# Design review: a minibinder against a bacterial DUF7793 domain-containing protein

The starting design is a 65-residue minibinder whose three helices rest against a bacterial DUF7793 domain-containing protein.

Target sequence: MKTYKLSFGIITILKANLAEVIIDDGVVLDMKMVKEYHTFLIEKLEVPFFLLINKKYSYTYTFEAQKSIVNKNIVKAMAVVTHAYVSKLATDVLINMNRDNGWNIKMFKSREEALEWLENQA

Starting design: NNNESSESKEFRRMMTEHATILLAIVRQLLREGVDGDDERGLRQLERDAIEALKGNVEALFPYIF

The two are predicted to dock like this:
């Protein structure tokens, strides 16, 4: 297990095809950061890979970054961990937009449940 | 905006659709009543959903992933 510091946060390689992403508090992800992110993931992980998005802090995206952040061709499943009631409610509703588009994405209130689910997608 | 890609227009449409659903859920929870910390969060989410419906869909991006 190895943790890397990037311009927007940290990424921890948990397995050859699994990474955990924690974005720093107050970050506004832009296309420069999206490119850094995608380049890092492709370089460090076996494709297709799984992502654990751990929403430990508050962050956001520019319009183009939000539209571009997930490359569906290389991400097999994504688990999103949220830690607040309101975030859980909103995330649950809003990720259905992505599931309607055929993405394999699910929201969890605990990191342990998210990891268990990702293991079952392998 | 006529120069916006069809992909971006579809993304905005989907965001608007889900913001509508979210706003309805938030308003129902506020009518039922929640404790003080959750109430404050729900009122902020209500404002952010309303802002998205006015066209600023970016207001909801902190809540996605």
């Amino acid at each position: 297990m190895k943790t890397y510091k990037l311009s927007f946060g940290i990424i921890t390689i948990l397995k050859a095809n699994l990474a955990e992403v924690i974005i720093d508090d107050g970050v506004v992800l832009d296309m420069k950061m999206v490119k850094e992110y995608h380049t890092f993931l492709i370089e460090k992980l076996e494709v297709p890979f799984f992502l654990l998005i751990n929403k430990k802090y508050s962050y956001t995206y520019t319009f183009e970054a939000q539209k571009s952040i997930v490359n569906k061709n290389i991400v097999k499943a994504m688990a999103v961990v949220t830690h607040a009631y309101v975030s859980k409610l909103a995330t649950d509703v809003l990720i259905n937009m992505n599931r309607d588009n055929g993405w394999n994405i699910k929201m969890f209130k605990s990191r342990e449940e998210a990891l268990e689910w990702l293991e079952n997608q392998a | 905006n006529n120069n916006e890609s069809s992909e971006s227009k579809e993304f905005r449409r989907m965001m608007t659709e889900h913001a509508t659903i979210l706003l309805a859920i938030v308003r129902q929870l506020l009518r039922e009543g929640v404790d003080g910390d959750d109430e404050r969060g729900l009122r902020q989410l209500e404002r952010d959903a309303i802002e998205a419906l006015k066209g600023n869909v970016e207001a909801l991006f902190p809540y996605i992933f």

Binder helix 1 runs from target Phe63 and Lys67 to the target helix bearing Leu89, Ala90, Val93 and Met97. Helix 2 covers target Tyr85 and Val86, while helix 3 meets the target stretch from Thr60 to Gln66. The binder ends in a short loop, with Phe65 among nonpolar target side chains.

All structures here are computed, and every verdict on binding is a prediction from a modeled interface, not a measurement.

## Step 1: E7N, M14I, F61K

In helix 1, binder Glu7 grazes target Lys67 and binder Met14 touches target Met97. In helix 3, binder Phe61 lies against target Tyr61, Thr62, Phe63 and Gln66. The variant underperforms the start in silico by a wide margin and cannot be placed reliably. Putting a charge where an aromatic ring fits is a plausible cause, though the replacements are not separated.

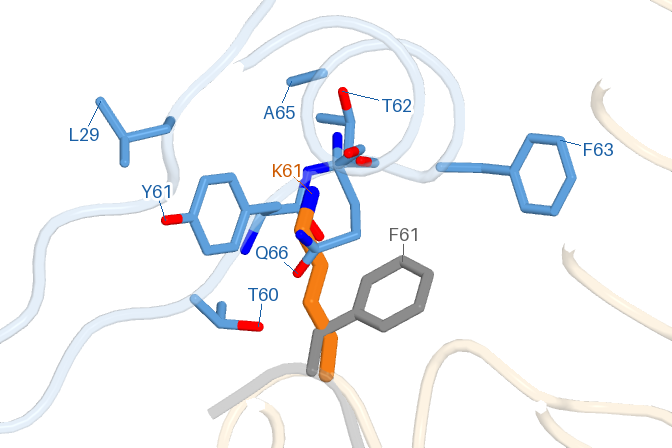
F61K overlaid on the earlier pose, with the old side chain gray, the new one orange and target residues, including Tyr61, Phe63 and Gln66, blue. Dashes in these pictures mark polar contacts in a single prediction; only those that persist from model to model count as bonds in the text.

## Step 2: D38Q, L42M, L45N

Along binder helix 2, Asp38 touches target Tyr85, Leu42 meets target Tyr85 and Val86, and Leu45 meets target Val86 and Ala90. In silico, this combination greatly underperforms the start. No dependable binding arrangement emerges. Polar asparagine may suit this nonpolar patch poorly, but either other replacement could contribute.

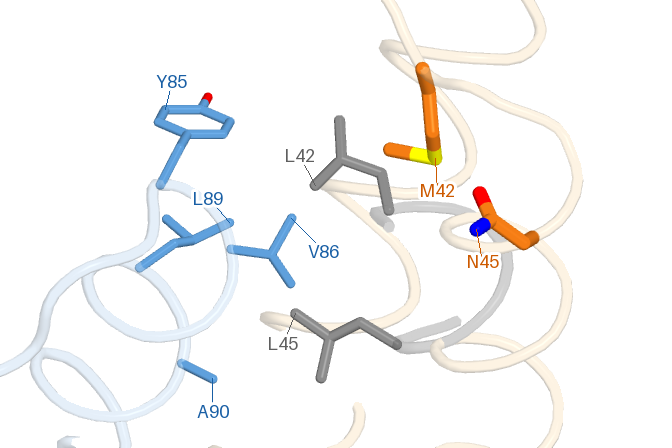
L42M and L45N overlaid on the earlier pose, near target Tyr85, Val86, Leu89 and Ala90.

## Step 3: F61V, I64V, F65W

Binder Phe61 sits by target Phe63, and binder Ile64, in the terminal loop, touches target Leu94. Binder Phe65 occupies a pocket that includes target Val70, Met78, Trp103 and Ile105. The result underperforms heavily in silico, and its position on the target is uncertain. The valines may leave gaps, while tryptophan may overfill the pocket.

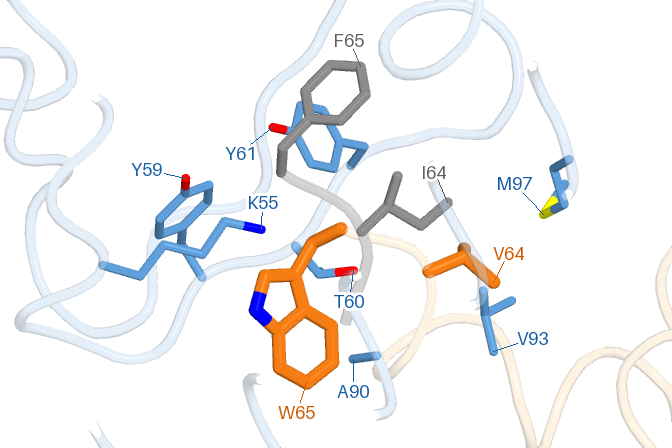
F65W and I64V with target Lys55, Tyr59, Tyr61, Ala90 and Val93.

## Step 4: E7R

Binder Glu7, early in helix 1, makes only glancing contact with target Lys67. Arginine here underperforms the start in silico. It finds no lasting partner, and binder His18 loses its hydrogen bond to the backbone of target Met97. Repulsion between the arginine and the target lysine is a reasonable inference.

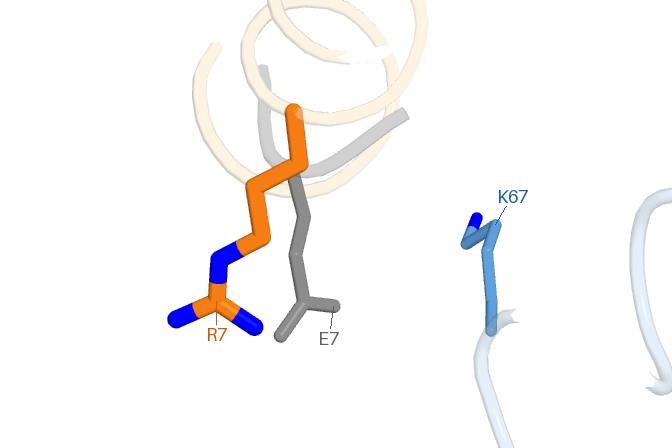
E7R beside target Lys67.

## Step 5: H18F

Binder His18, midway along helix 1, touches target Asn96 and Met97 and hydrogen-bonds to the latter's backbone. The replacement outperforms the start in silico by a large margin and is carried forward as the best design so far.

Binder Phe18 lies against target Ala90, Val93, Leu94 and Met97. Nearby, binder Met14 gains target Leu94, and binder Glu17 and Ile21 gain target Met97. Binder Phe11 and Met15 let go of that methionine, and binder Leu22 loses target Val93. A nonpolar ring probably matches this hydrophobic helix face well enough to outweigh the lost hydrogen bond.

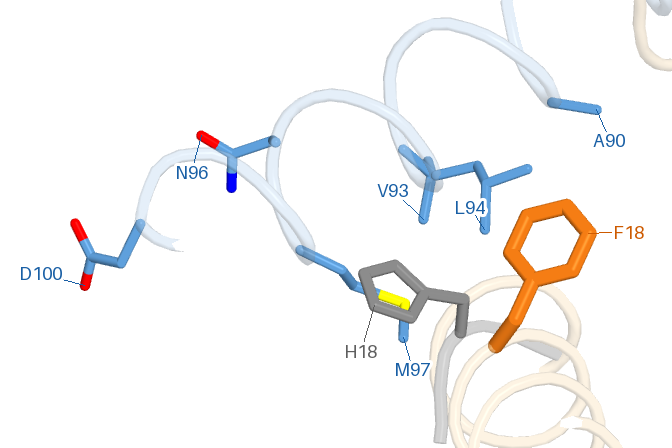
H18F with target Ala90, Val93, Leu94, Asn96 and Met97.

## Step 6: E17H, I21A, F65V

In helix 1, binder Glu17 and Ile21 both touch target Met97, and the isoleucine also meets target Val93. Binder Phe65 fills its pocket, now contacting target Val70, Met78, Thr91, Leu94, Trp103 and Ile105. Against the best design so far, the variant sharply underperforms in silico.

Binder Val65 keeps a backbone hydrogen bond to target Tyr61 but loses the pocket contacts, and binder His17 and Ala21 only skim the surface. Binder Met14 and Leu42 also lose target Leu94 and Val86, respectively. The emptied pocket is a likely contributor, although helix 1 loosens too.

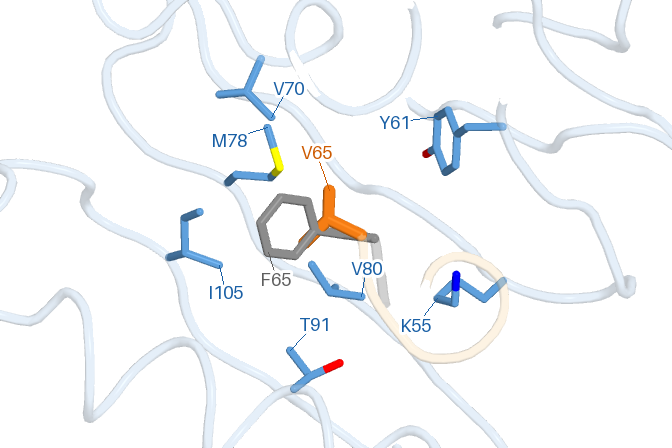
F65V with target Tyr61, Val70, Met78, Thr91 and Ile105.

## Step 7: S8D

Binder Ser8 in helix 1 rests on target Phe63 and hydrogen-bonds to target Lys67. Aspartate performs about the same in silico and is not kept. It retains the ring contact and forms a salt bridge with the lysine, which may only just repay the cost of drawing charges out of water.

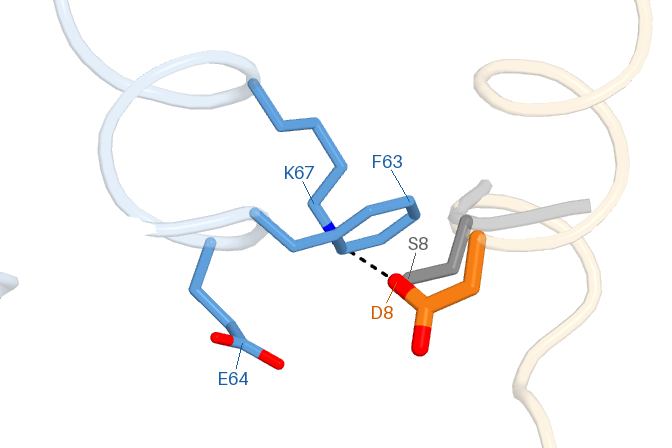
S8D near target Phe63, Glu64 and Lys67.

## Step 8: L29K, D38E, P62K

Each binder helix receives a replacement: Leu29 touches target Leu89, Asp38 touches target Tyr85, and Pro62 touches target Thr60. Together the changes outperform the best design so far in silico, and all three are carried forward with H18F.

Binder Lys29 and Glu38 keep the same partners, while binder Lys62 makes a backbone hydrogen bond to target Thr60. Removing proline frees a backbone amide and relaxes the chain, which may help, but no single replacement can take the credit.

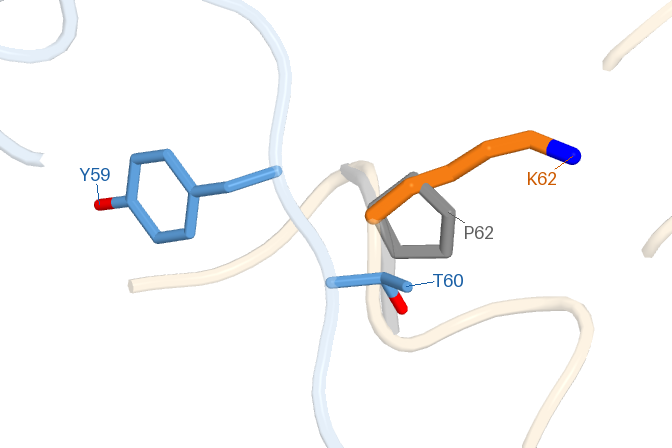
P62K beside target Tyr59 and Thr60.

## Step 9: E7S

Binder Glu7 now lies against target Lys67. With serine, the design holds level in silico, so glutamate stays. The serine hydrogen-bonds to that lysine, and binder Glu58 gains a hydrogen bond to the backbone of target Phe63. A negative charge therefore seems unnecessary at binder position 7.

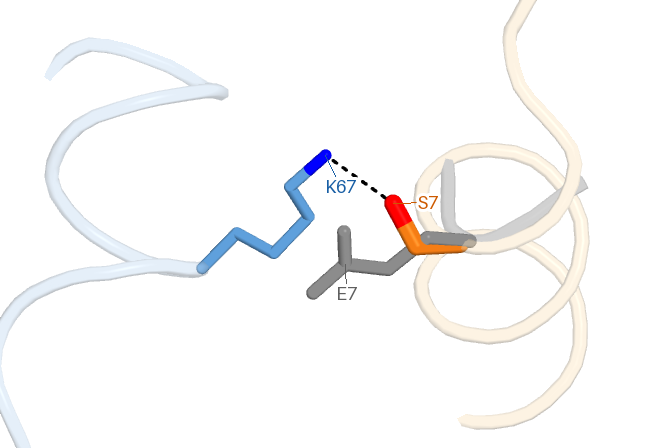
E7S beside target Lys67.

## Step 10: I64A

In the terminal loop, binder Ile64 now contacts target Gln66, Ala90 and Leu94, with a backbone hydrogen bond to target Lys55. This lone replacement underperforms greatly in silico. Alanine keeps only the hydrogen bond, and new contacts from binder Ile25 to target Leu89 and binder Tyr63 to target Ala90 do not compensate. The isoleucine's nonpolar bulk appears to matter a great deal.

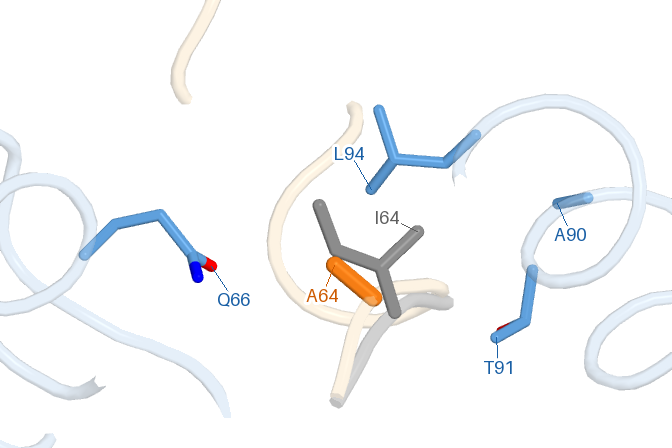
I64A with target Gln66, Ala90, Thr91 and Leu94.

## Step 11: L22G, L42F, F65W

Binder Leu22 in helix 1 touches target Ala90, binder Leu42 covers target Tyr85 and Val86, and binder Phe65 sits in its pocket. In silico the variant severely underperforms, with no trustworthy placement on the target. Glycine could destabilize the helix, and either enlarged side chain could crowd its site.

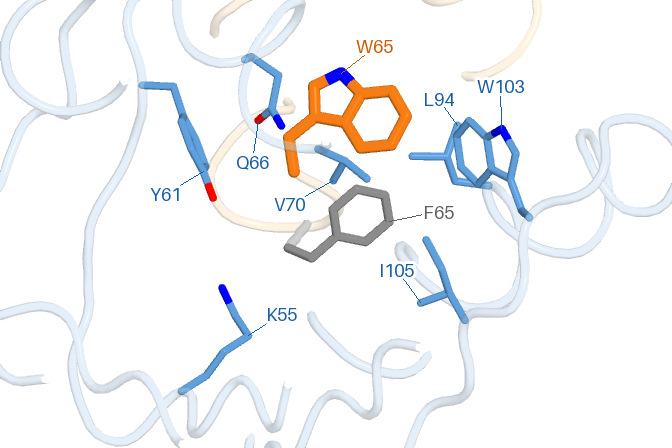
F65W overlaid on the earlier pose, among target Val70, Leu94, Trp103 and Ile105.

## Step 12: F11Y, L42R, F61Y

Binder Phe11 and Phe61 meet target Phe63 and Gln66 from helices 1 and 3, while binder Leu42 rests on target Tyr85 and Val86. The trio underperforms the best design so far by a long way in silico. The modeled complex is too uncertain for contacts to explain why, though burying new hydroxyls or a charge could be costly.

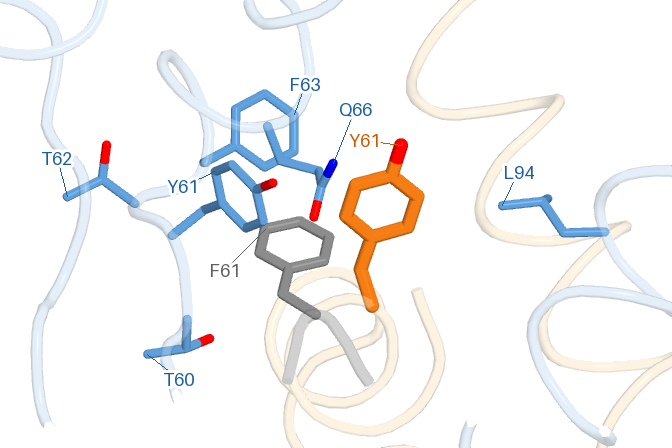
F61Y overlaid on the earlier pose, near target Tyr61, Thr62, Phe63 and Gln66.

## Step 13: I64M

Binder Ile64, set between target Gln66, Ala90 and Leu94, becomes an unbranched methionine. The variant underperforms in silico, though less severely than the alanine version. Methionine keeps the backbone hydrogen bond and reaches target Gln66 and Leu94, but misses target Ala90, which binder Tyr63 picks up. Branched shape probably counts here alongside nonpolar bulk.

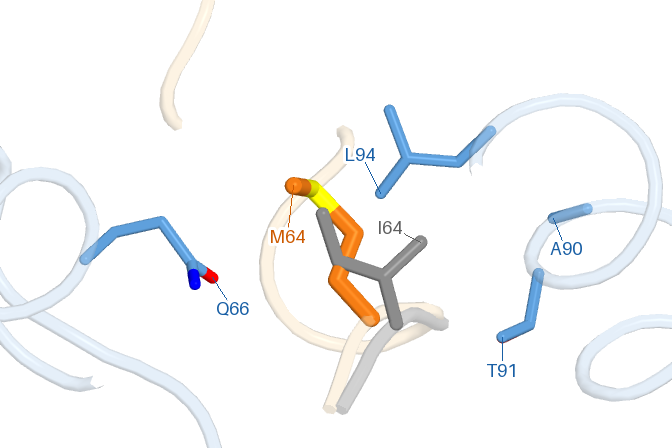
I64M with target Gln66, Ala90, Thr91 and Leu94.

## Step 14: E17F, V26L, E58L

In helix 1, binder Glu17 touches target Met97 and binder Val26 brushes target Leu89. In helix 3, binder Glu58 lies against target Phe63. This more hydrophobic variant strongly underperforms in silico. It has no reliable docking position, so contacts offer no explanation. The glutamates may be better suited to partly exposed interface edges.

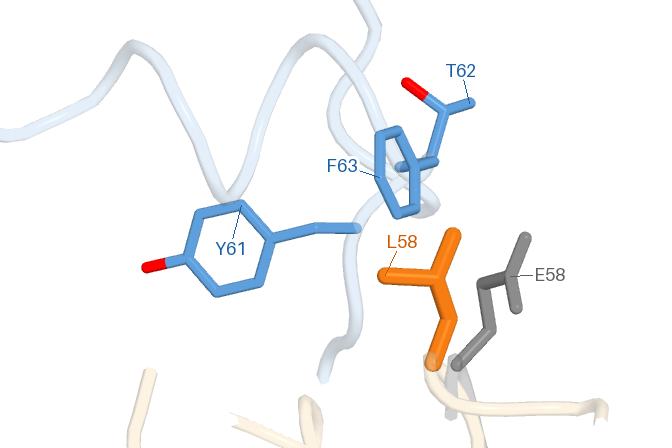
E58L overlaid on the earlier pose, beside target Tyr61, Thr62 and Phe63.

## Step 15: E38W, L45F, Y63K

Binder Glu38 and Leu45 in helix 2 touch target Tyr85 and Val86, respectively. Binder Tyr63 in helix 3 also meets that valine and makes a backbone hydrogen bond to target Thr91. The combination underperforms drastically in silico, leaving the binding geometry unresolved. Crowding along helix 2 and loss of the tyrosine ring are both possible causes.

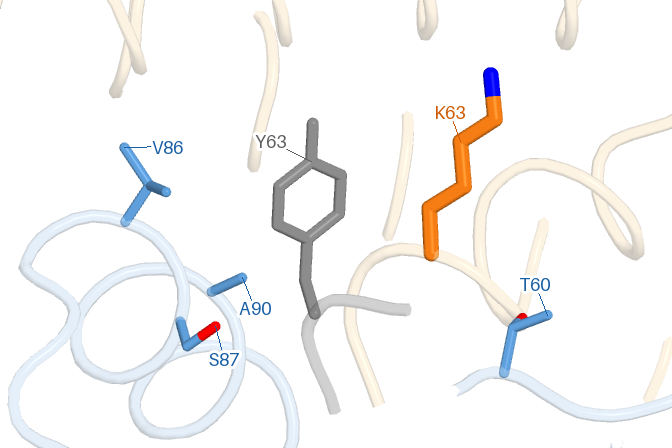
Y63K overlaid on the earlier pose, near target Thr60, Val86, Ser87 and Ala90.

## Step 16: E17D

Binder Glu17 in helix 1 leans on target Met97. Performance in silico is essentially unchanged with aspartate, which is not adopted. The shorter side chain scarcely reaches the methionine, suggesting that this contact contributes little.

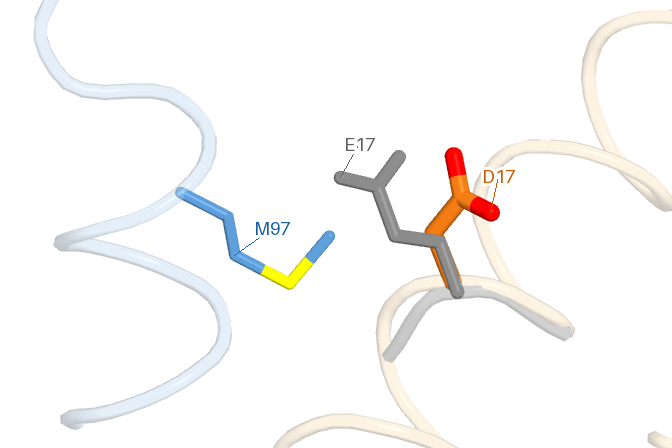
E17D beside target Met97.

## The resulting design

The best design overall carries H18F, L29K, D38E and P62K. It far outperforms the start in silico, and its interface is predicted with confidence.

Final sequence: NNNESSESKEFRRMMTEFATILLAIVRQKLREGVDGDEERGLRQLERDAIEALKGNVEALFKYIF

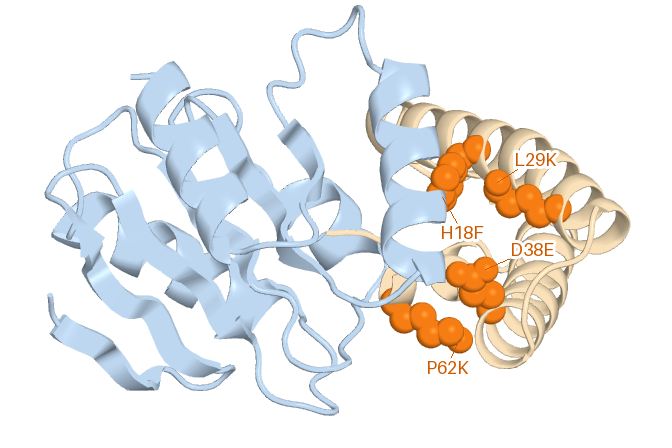
The whole final complex, with the target pale blue, the binder pale orange and side chains that differ from the start as orange spheres.

## What this target wants from a binder

The predictions favor well-fitted nonpolar side chains against target Ala90, Val93, Leu94 and Met97. The clearest evidence, from single replacements, supports phenylalanine at binder position 18 and branched isoleucine at 64.

Combined replacements suggest, less directly, keeping binder Phe65 in its pocket, binder Phe11 and Phe61 around target Phe63, and binder Leu42, Leu45 and Tyr63 over target Val86. Binder Lys29, Glu38 and Lys62 are favored as a set.

The binder's edge is more forgiving, accepting glutamate or serine at 7, serine or aspartate at 8, and either acidic residue at 17. The predictions argue against arginine at 7 and alanine or methionine at 64 and, more tentatively, against shrinking, enlarging or adding polarity to the other nonpolar anchors.